The target is a selenoprotein F/M domain-containing protein from Babesia.

Target sequence: MRSNAAKRIDRMLTFRPMPLNQLKKIEVTYARNNECVSDFVRDLVPLMAYGNKHIVFRTKTVEAEEEEYCALSLNSGSNTTLNLKLYRYPLQILQRILDIAGTEAEDTRNS

Starting nanobody, numbered sequentially along its chain: QVQLQESGGGLVQPGGSLRLSCAASGTPISLLALGWYRQAPGKERELVASINLLDITEYAESVEGRFTISRDNVKNTLYLQMNSLKPEDTAMYYCRDRLRNSWGQGTQVTVSS

Predicted starting complex, target first:
């Protein structure tokens, strides 16, 4: 992702609530020892939920050897699943969610 | 990018107090999920205290009741107030932005007679 995506994330963190109108449900299944996802759940999920009461949030912890994923359900009926073992820090996960379900997403994903 | 600079470390006697500071630049501190970590020689770096964007704090059991994490959004600075210091608190102390995986350079705290 380009530096423009990083600037977009900074604006979303300062502009509350986040523009997640397309998101209906988010389900996060992760191991407690995955520090990246644990930090995402603890620190970013509450910010996503602020002012977005239409979103259903589900979180579940699993053992380290099990699959870790984030399932996104959109109002359109589309579903997307993110492999949470691929991310190294929490803002990468938020960037991806905003790309998929944000109403202000930039078209930088298809290059 | 986020840059973090610790200060306030030093030599203190057991039972004494110190306040560590972590000055942040590049991003308002209110947008950071921050933690203080420490590393004694030969040991793993460990979380001491954390504060998230909603001001929810957590502490390691070994420091609970003695250490207090806080931040000043105007000065863009994170603090760790350390009271009732013990020799086992001797370590290099680091601040970290957990959301961007950015670390400061560290400040040494030594608790000794």
């Amino acid at each position: 992702m380009r530096s423009n995506a990083a600037k977009r994330i900074d604006r979303m963190l300062t502009f509350r609530p986040m523009p997640l109108n397309q998101l209906k449900k988010i389900e996060v299944t992760y191991a407690r020892n995955n520090e990246c996802v644990s930090d995402f759940v603890r620190d970013l999920v509450p910010l996503m939920a602020y002012g977005n009461k239409h979103i259903v949030f589900r979180t579940k912890t699993v053992e380290a050897e099990e699959e870790e994923y984030c399932a996104l359900s959109l109002n359109s009926g589309s579903n997307t699943t993110l492999n949470l073992k691929l991310y190294r820090y929490p803002l990468q996960i938020l960037q991806r969610i905003l790309d998929i379900a944000g109403t202000e997403a930039e078209d930088t994903r298809n290059s | 990018q986020v840059q973090l600079q610790e200060s306030g470390g030093g030599l203190v006697q057991p039972g004494g107090s110190l306040r560590l500071s972590c000055a942040a630049s590049g991003t308002p501190i209110s947008l950071l999920a921050l933690g203080w970590y420490r590393q004694a020689p030969g040991k793993e770096r460990e979380l001491v205290a954390s504060i998230n964007l909603l001001d929810i704090t957590e502490y390691a059991e070994s420091v609970e009741g003695r250490f207090t994490i806080s931040r000043d959004n105007v000065k863009n600075t994170l603090y760790l107030q350390m009271n009732s210091l013990k020799p086992e608190d001797t370590a290099m102390y680091y601040c970290r932005d957990r959301l961007r995986n950015s670390w400061g350079q560290g400040t040494q705290v030594t608790v000794s007679s």

All structures and outcomes here come from computed predictions, not from measurements.

We begin in the binder's CDR1. If we introduce A33→M, what we see is looser predicted binding. The alanine rests against target D43, and with methionine the complex can no longer be modelled with confidence. Perhaps there is too little room for a long side chain. The starting design remains our parent, the design we build on.

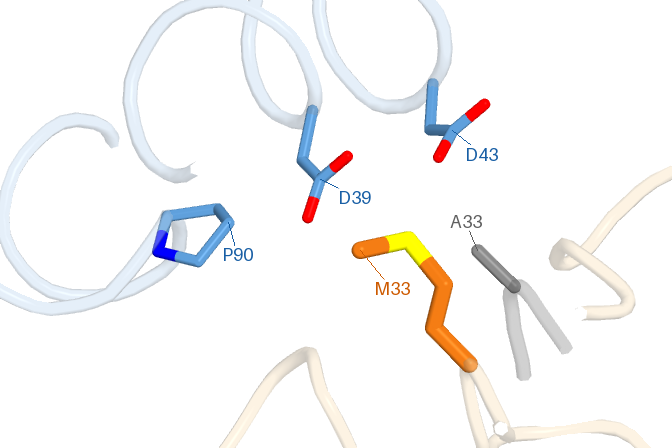
A33→M near target D39, D43 and P90, with the old side chain gray, the new one orange and target residues blue. In every panel, a dashed line is a polar contact in that particular model; the text counts only contacts that most of the models share.

So, the A33→V + R98→W + L99→Y variant versus the parent: the variant is predicted to bind more weakly. In the parent's CDR3, R98 forms a salt bridge with target D39, and L99 nestles against target L44 and L91. The variant has no reliable pose, so lost charge and added bulk are both suspects.

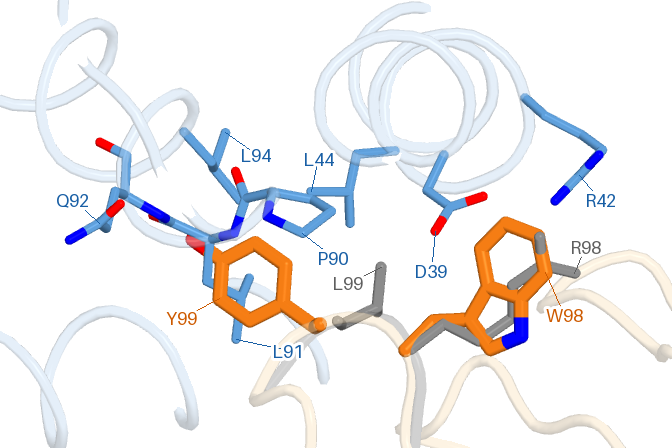
L99→Y and R98→W, overlaid on the parent's pose, near target D39, R42, L44 and L91.

Grafting L53→F onto the parent loosens its predicted grip on the target. This CDR2 leucine lies against target L47. Phenylalanine is hydrophobic too, but it leaves the binder's placement uncertain, which suggests that shape matters here.

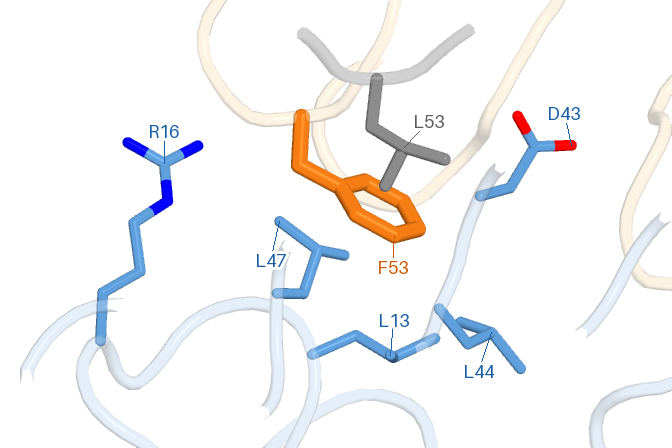
L53→F near target L13, D43, L44 and L47.

As a variant of the parent, L31→I + R98→I + L99→M is predicted to be a far weaker binder. It alters the CDR1 leucine that touches target L13 and T14, removes the charge facing target D39, and replaces the leucine against target L44 and L91. No dependable pose emerges, and we cannot divide the blame.

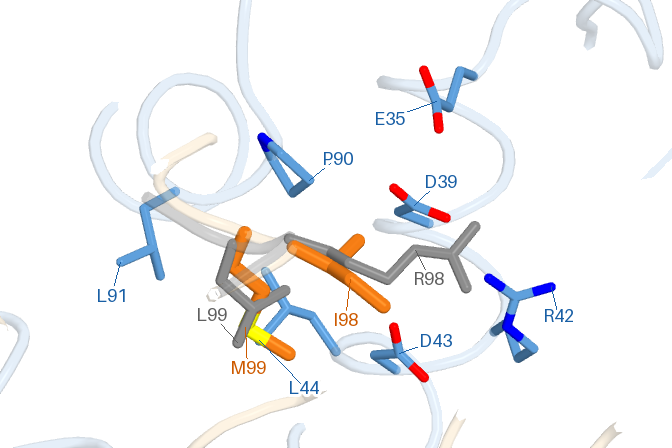
L99→M and R98→I, overlaid on the parent's pose, near target D39, L44 and L91.

If we introduce L31→V + N52→Q + R98→K, we see looser predicted binding. Each mutation is conservative, and the parent's N52 only grazes target R42 and D43. Even so, the variant cannot be placed with confidence, and the contacts do not tell us why.

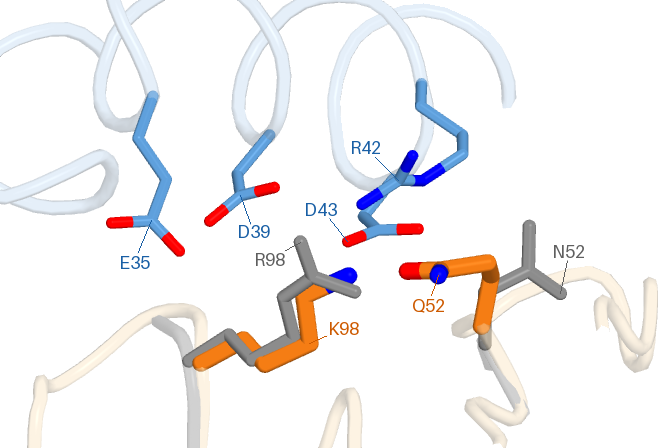
R98→K and N52→Q, overlaid on the parent's pose, near target E35, D39, R42 and D43.

So, R100→S versus the parent: the variant is predicted to bind far more tightly. The CDR3 arginine pairs with target D10 and leans on target L91, whereas serine just brushes target Y89 and L91. The whole binder shifts. Its T27 and L31 reach target F15, and L31 also meets target M12, while packing against target T14, D43 and L47 is lost at binder positions 31, 33 and 53. A small residue may let the binder settle into a better seat, worth more than the salt bridge. This becomes the parent.

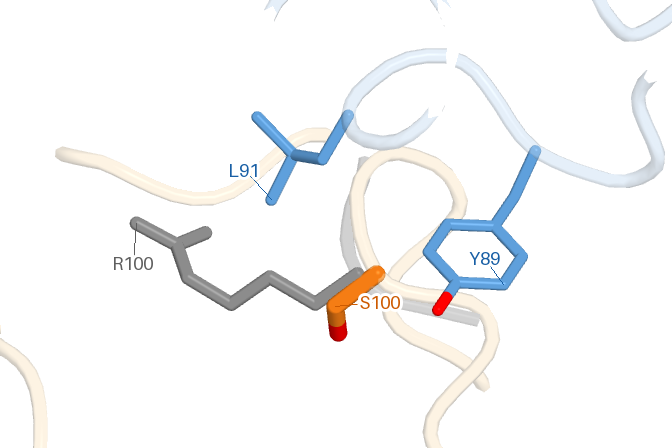
R100→S beside target Y89 and L91, with the old binder overlaid on the new pose.

Grafting T57→I + E58→D + S100→Y onto the parent greatly loosens its predicted grip. Binder position 57 makes no steady contact either way. The shorter D58 loses the salt bridge to target R42, and Y100 presses against target Y89 and L91. The pose shifts again, and binder T27 leaves target F15. Either the lost bridge or renewed bulk at 100 could be responsible.

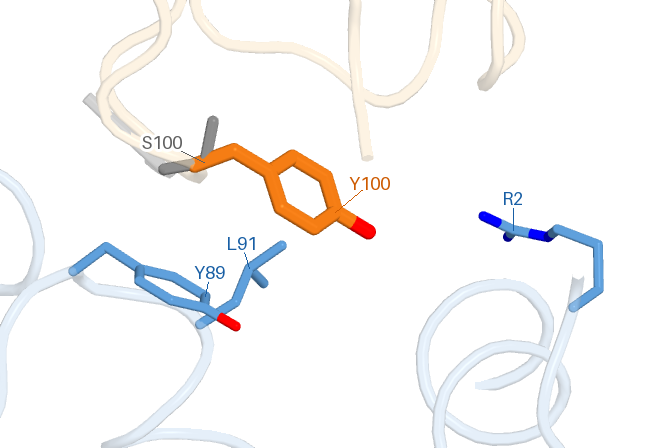
S100→Y near target R2, Y89 and L91, with the old binder overlaid on the new pose.

As a variant of the parent, A33→K + L53→E + R98→H is a far weaker predicted binder, with no trustworthy pose. Judging from the parent, glutamate would bring a negative charge up to target M12 and D43, and the mostly neutral histidine would give up salt bridges to target E35 and D39. Lysine at 33 may add crowding.

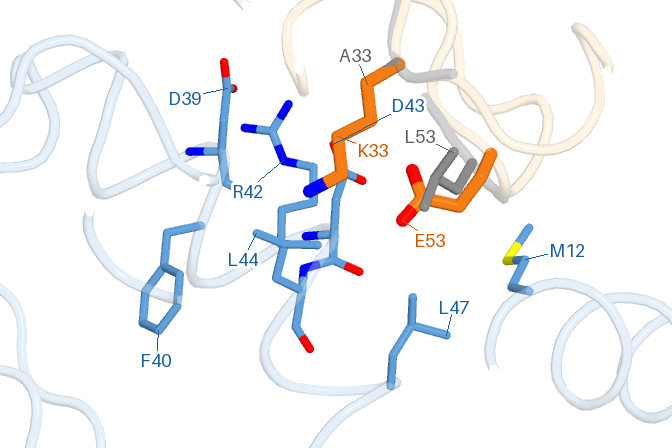
L53→E and A33→K, overlaid on the parent's pose, near target M12, D39, D43 and L47.

If we introduce D55→Y, we see much looser predicted binding. This CDR2 aspartate forms a salt bridge with target R8. Tyrosine cannot supply the charge, and the model no longer settles on a pose, so that pairing probably helps anchor the loop.

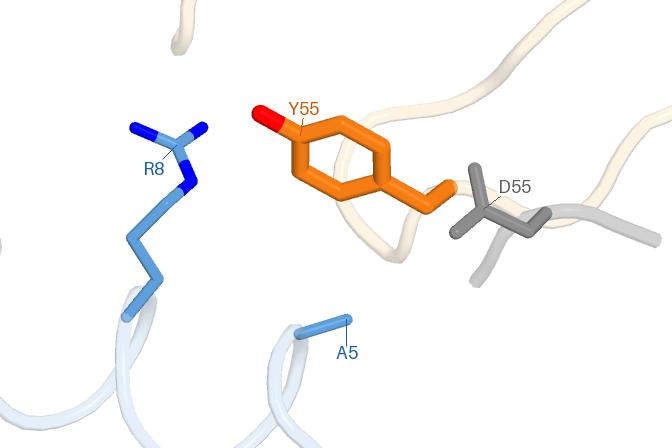
D55→Y near target A5 and R8.

So, L31→M versus the parent: the variant is predicted to bind more tightly. Methionine keeps the leucine's contacts with target M12 and F15 and extends to target R16. A longer, flexible hydrophobic chain seems to follow this surface better, and we carry it forward.

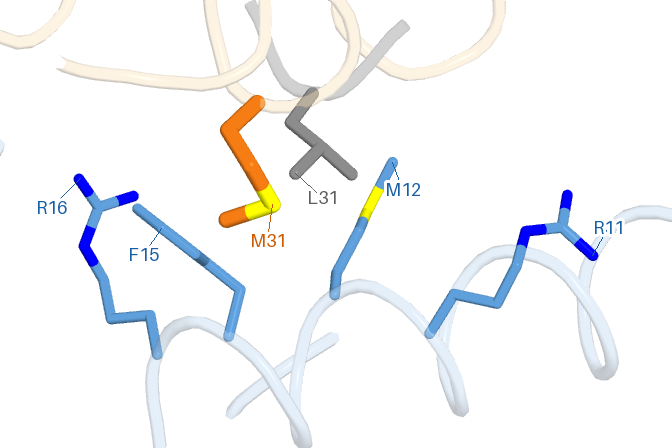
L31→M near target R11, M12, F15 and R16.

Grafting R98→K onto this parent loosens its predicted grip. Arginine bridges to both E35 and D39 of the target. Lysine keeps only D39 and sits near the like charge of target R42, while binder M31 slips off target R16. Positive charge alone appears insufficient when it fails to reach both acids.

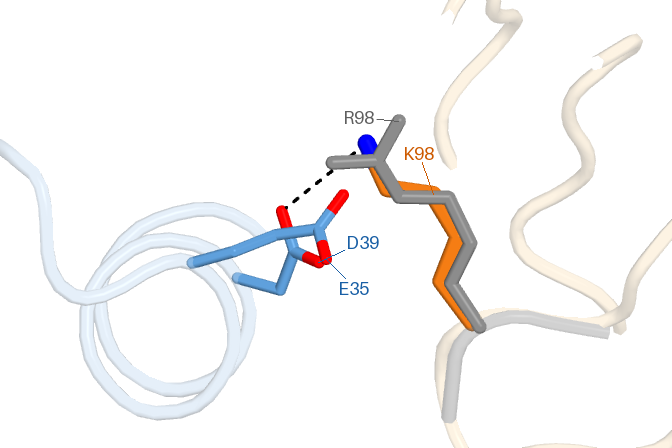
R98→K beside target E35 and D39.

As a variant of the parent, N52→G is predicted to be about as effective a binder. The asparagine's hydrogen bond to target D43 disappears, but the backbone of binder L53 now bonds to that aspartate, and binder L54 meets target M12. These changes may cancel out. We keep the parent.

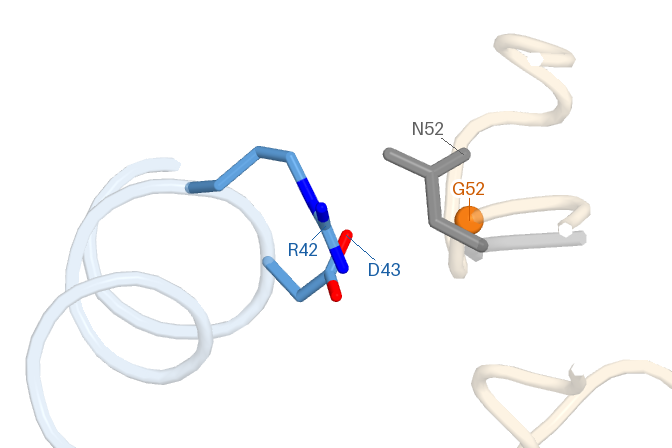
N52→G beside target R42 and D43.

If we introduce A33→S + N52→S + L99→P, we see far looser predicted binding and no reliable pose. The parent's L99 fits against target L44, P90 and L91, and makes a backbone-to-backbone hydrogen bond with L91. Proline lacks an amide hydrogen and constrains the loop, making it a likely culprit, although this trial does not isolate it.

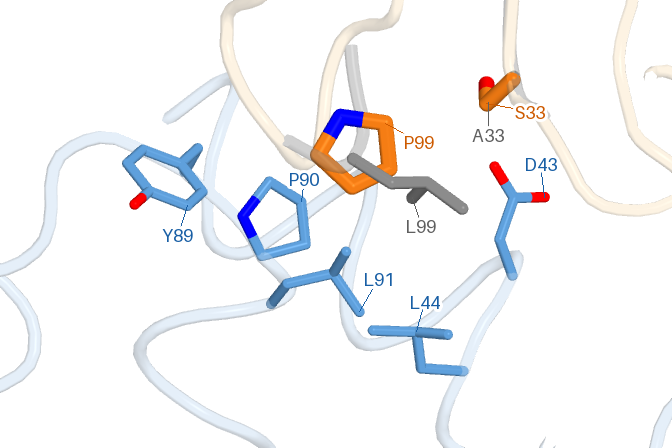
L99→P and A33→S, overlaid on the parent's pose, near target D43, L44, P90 and L91.

So, T27→V versus the parent: they are predicted to bind about the same. Both of these similarly shaped side chains lie against target F15, so the threonine's hydroxyl seems to matter little. The parent keeps T27.

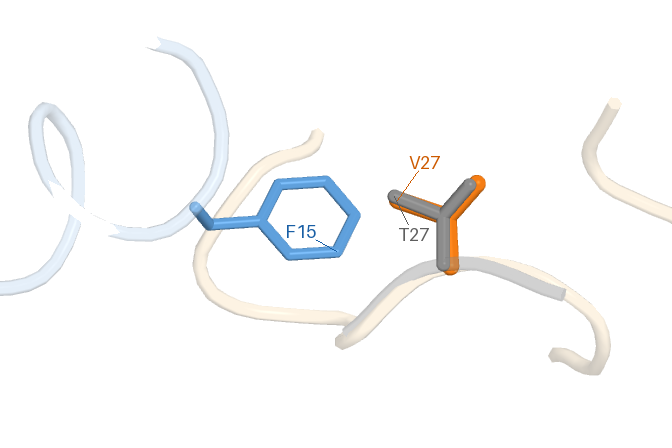
T27→V beside target F15.

Grafting N52→S + R98→K + N101→G onto the parent improves its predicted grip. S52 trades the hydrogen bond to target D43 for contact with target R42, and G101 eases away from target Y89. This time K98 bridges to both target E35 and D39. The binder's framework Y37 gains a hydrogen bond to E35, and its M31 moves from target R16 to R11. Since lysine alone fares worse, its smaller companions may help it into position. All three mutations pass into the new parent.

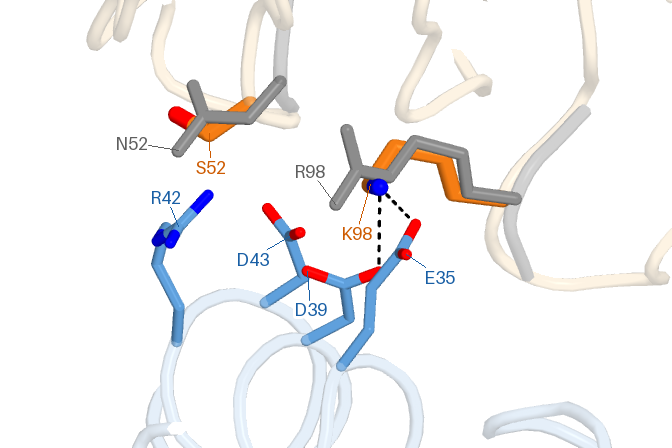
R98→K and N52→S near target E35, D39, R42 and D43.

As a variant of the parent, S52→F is predicted to be a much weaker binder. The ring touches target D43 as well as R42, but CDR1 loses ground: binder T27 leaves target F15, and binder M31 leaves target R11 and M12. Bulk here may pry the neighbouring loop away.

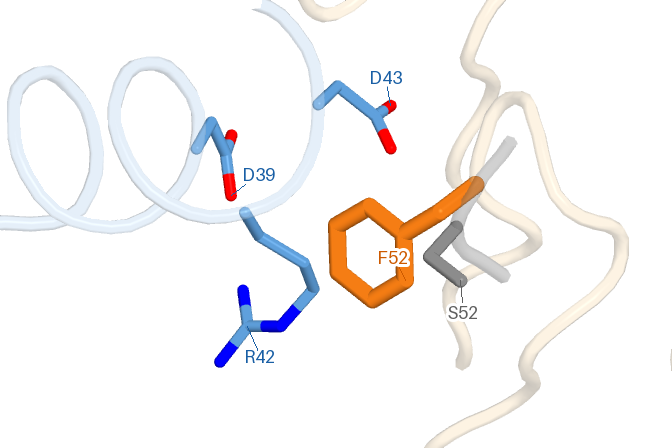
S52→F near target D39, R42 and D43.

If we introduce L53→M + L54→M + G101→I, we see far looser predicted binding. M53 still touches target M12 and D43, but loses target L47 and the backbone hydrogen bonds to target R8 and D43. Binder residue 54 moves from target M12 to I9, and I101 rests on target Y89. The losses at 53 are a plausible cause, though the other mutations may contribute.

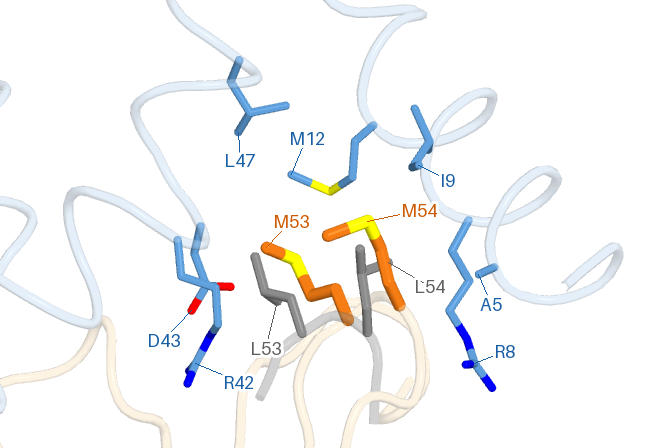
L53→M and L54→M near target R8, I9, M12, D43 and L47.

So, L53→F versus the current parent: the variant is predicted to bind far more weakly. The ring keeps the leucine's neighbours, target M12, D43 and L47, but the backbone hydrogen bond to D43 is gone. Binder M31 and S52 lose target R11 and R42 respectively, although binder L54 picks up target A5. The larger side chain probably pushes its surroundings out of register.

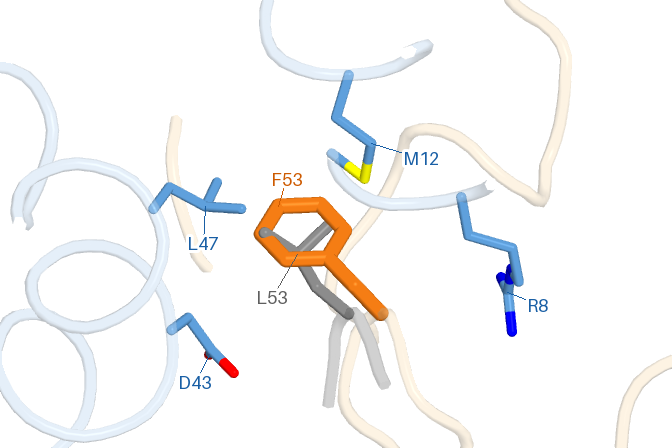
L53→F near target R8, M12, D43 and L47.

Grafting L53→A onto the parent greatly loosens its predicted grip. Alanine loses the leucine's packing, and its backbone bonds to target R11 instead of R8 and D43. Farther off, binder D55 and R96 lose their salt bridges to target R8 and E35, and binder T27 leaves target F15. The leucine seems to position much of the interface.

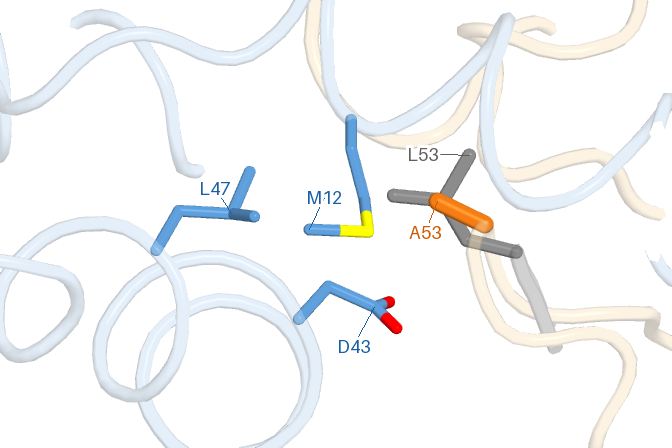
L53→A near target M12, D43 and L47.

The best design overall carries L31→M + N52→S + R98→K + R100→S + N101→G. It has a confidently modelled interface and is predicted to bind far better than the starting nanobody.

Its sequence: QVQLQESGGGLVQPGGSLRLSCAASGTPISMLALGWYRQAPGKERELVASISLLDITEYAESVEGRFTISRDNVKNTLYLQMNSLKPEDTAMYYCRDKLSGSWGQGTQVTVSS

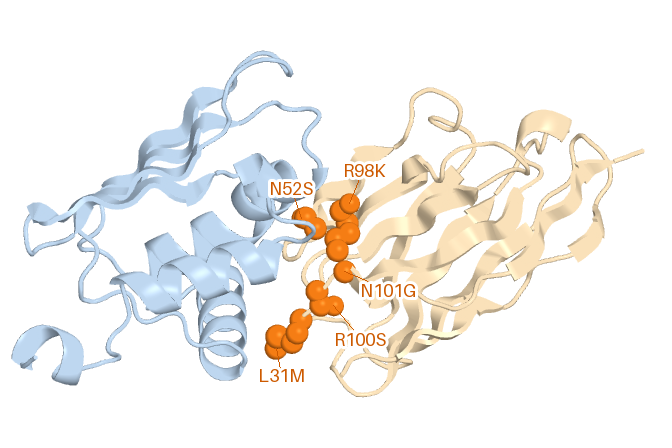
The whole final complex, with the target pale blue, the binder pale orange and side chains that differ from the start as orange spheres.

What, then, does this target want from a binder? The predictions favor hydrophobic side chains of a particular shape. Leucine at binder position 53 fits against target M12, D43 and L47, where both phenylalanine and alanine do much worse. Methionine at 31 covers target R11, M12 and F15, with threonine or valine at 27 alongside. Leucine at 99 meets target L44, P90 and L91, though it is never mutated alone.

Around these contacts, the predictions favor complementary charges: binder D55 and E58 facing target R8 and R42, binder R96 facing target E35, and a positive residue at 98 that reaches both target E35 and D39. Binder Y37 adds a hydrogen bond to the same acidic patch.

They also favor small residues at binder positions 52 and 100, and more tentatively at 33 and 101. What they argue against is adding bulk at those sites, resizing L53, or removing the charge at 55. A new local contact is of little predicted use if it costs the other loops their hold on the target.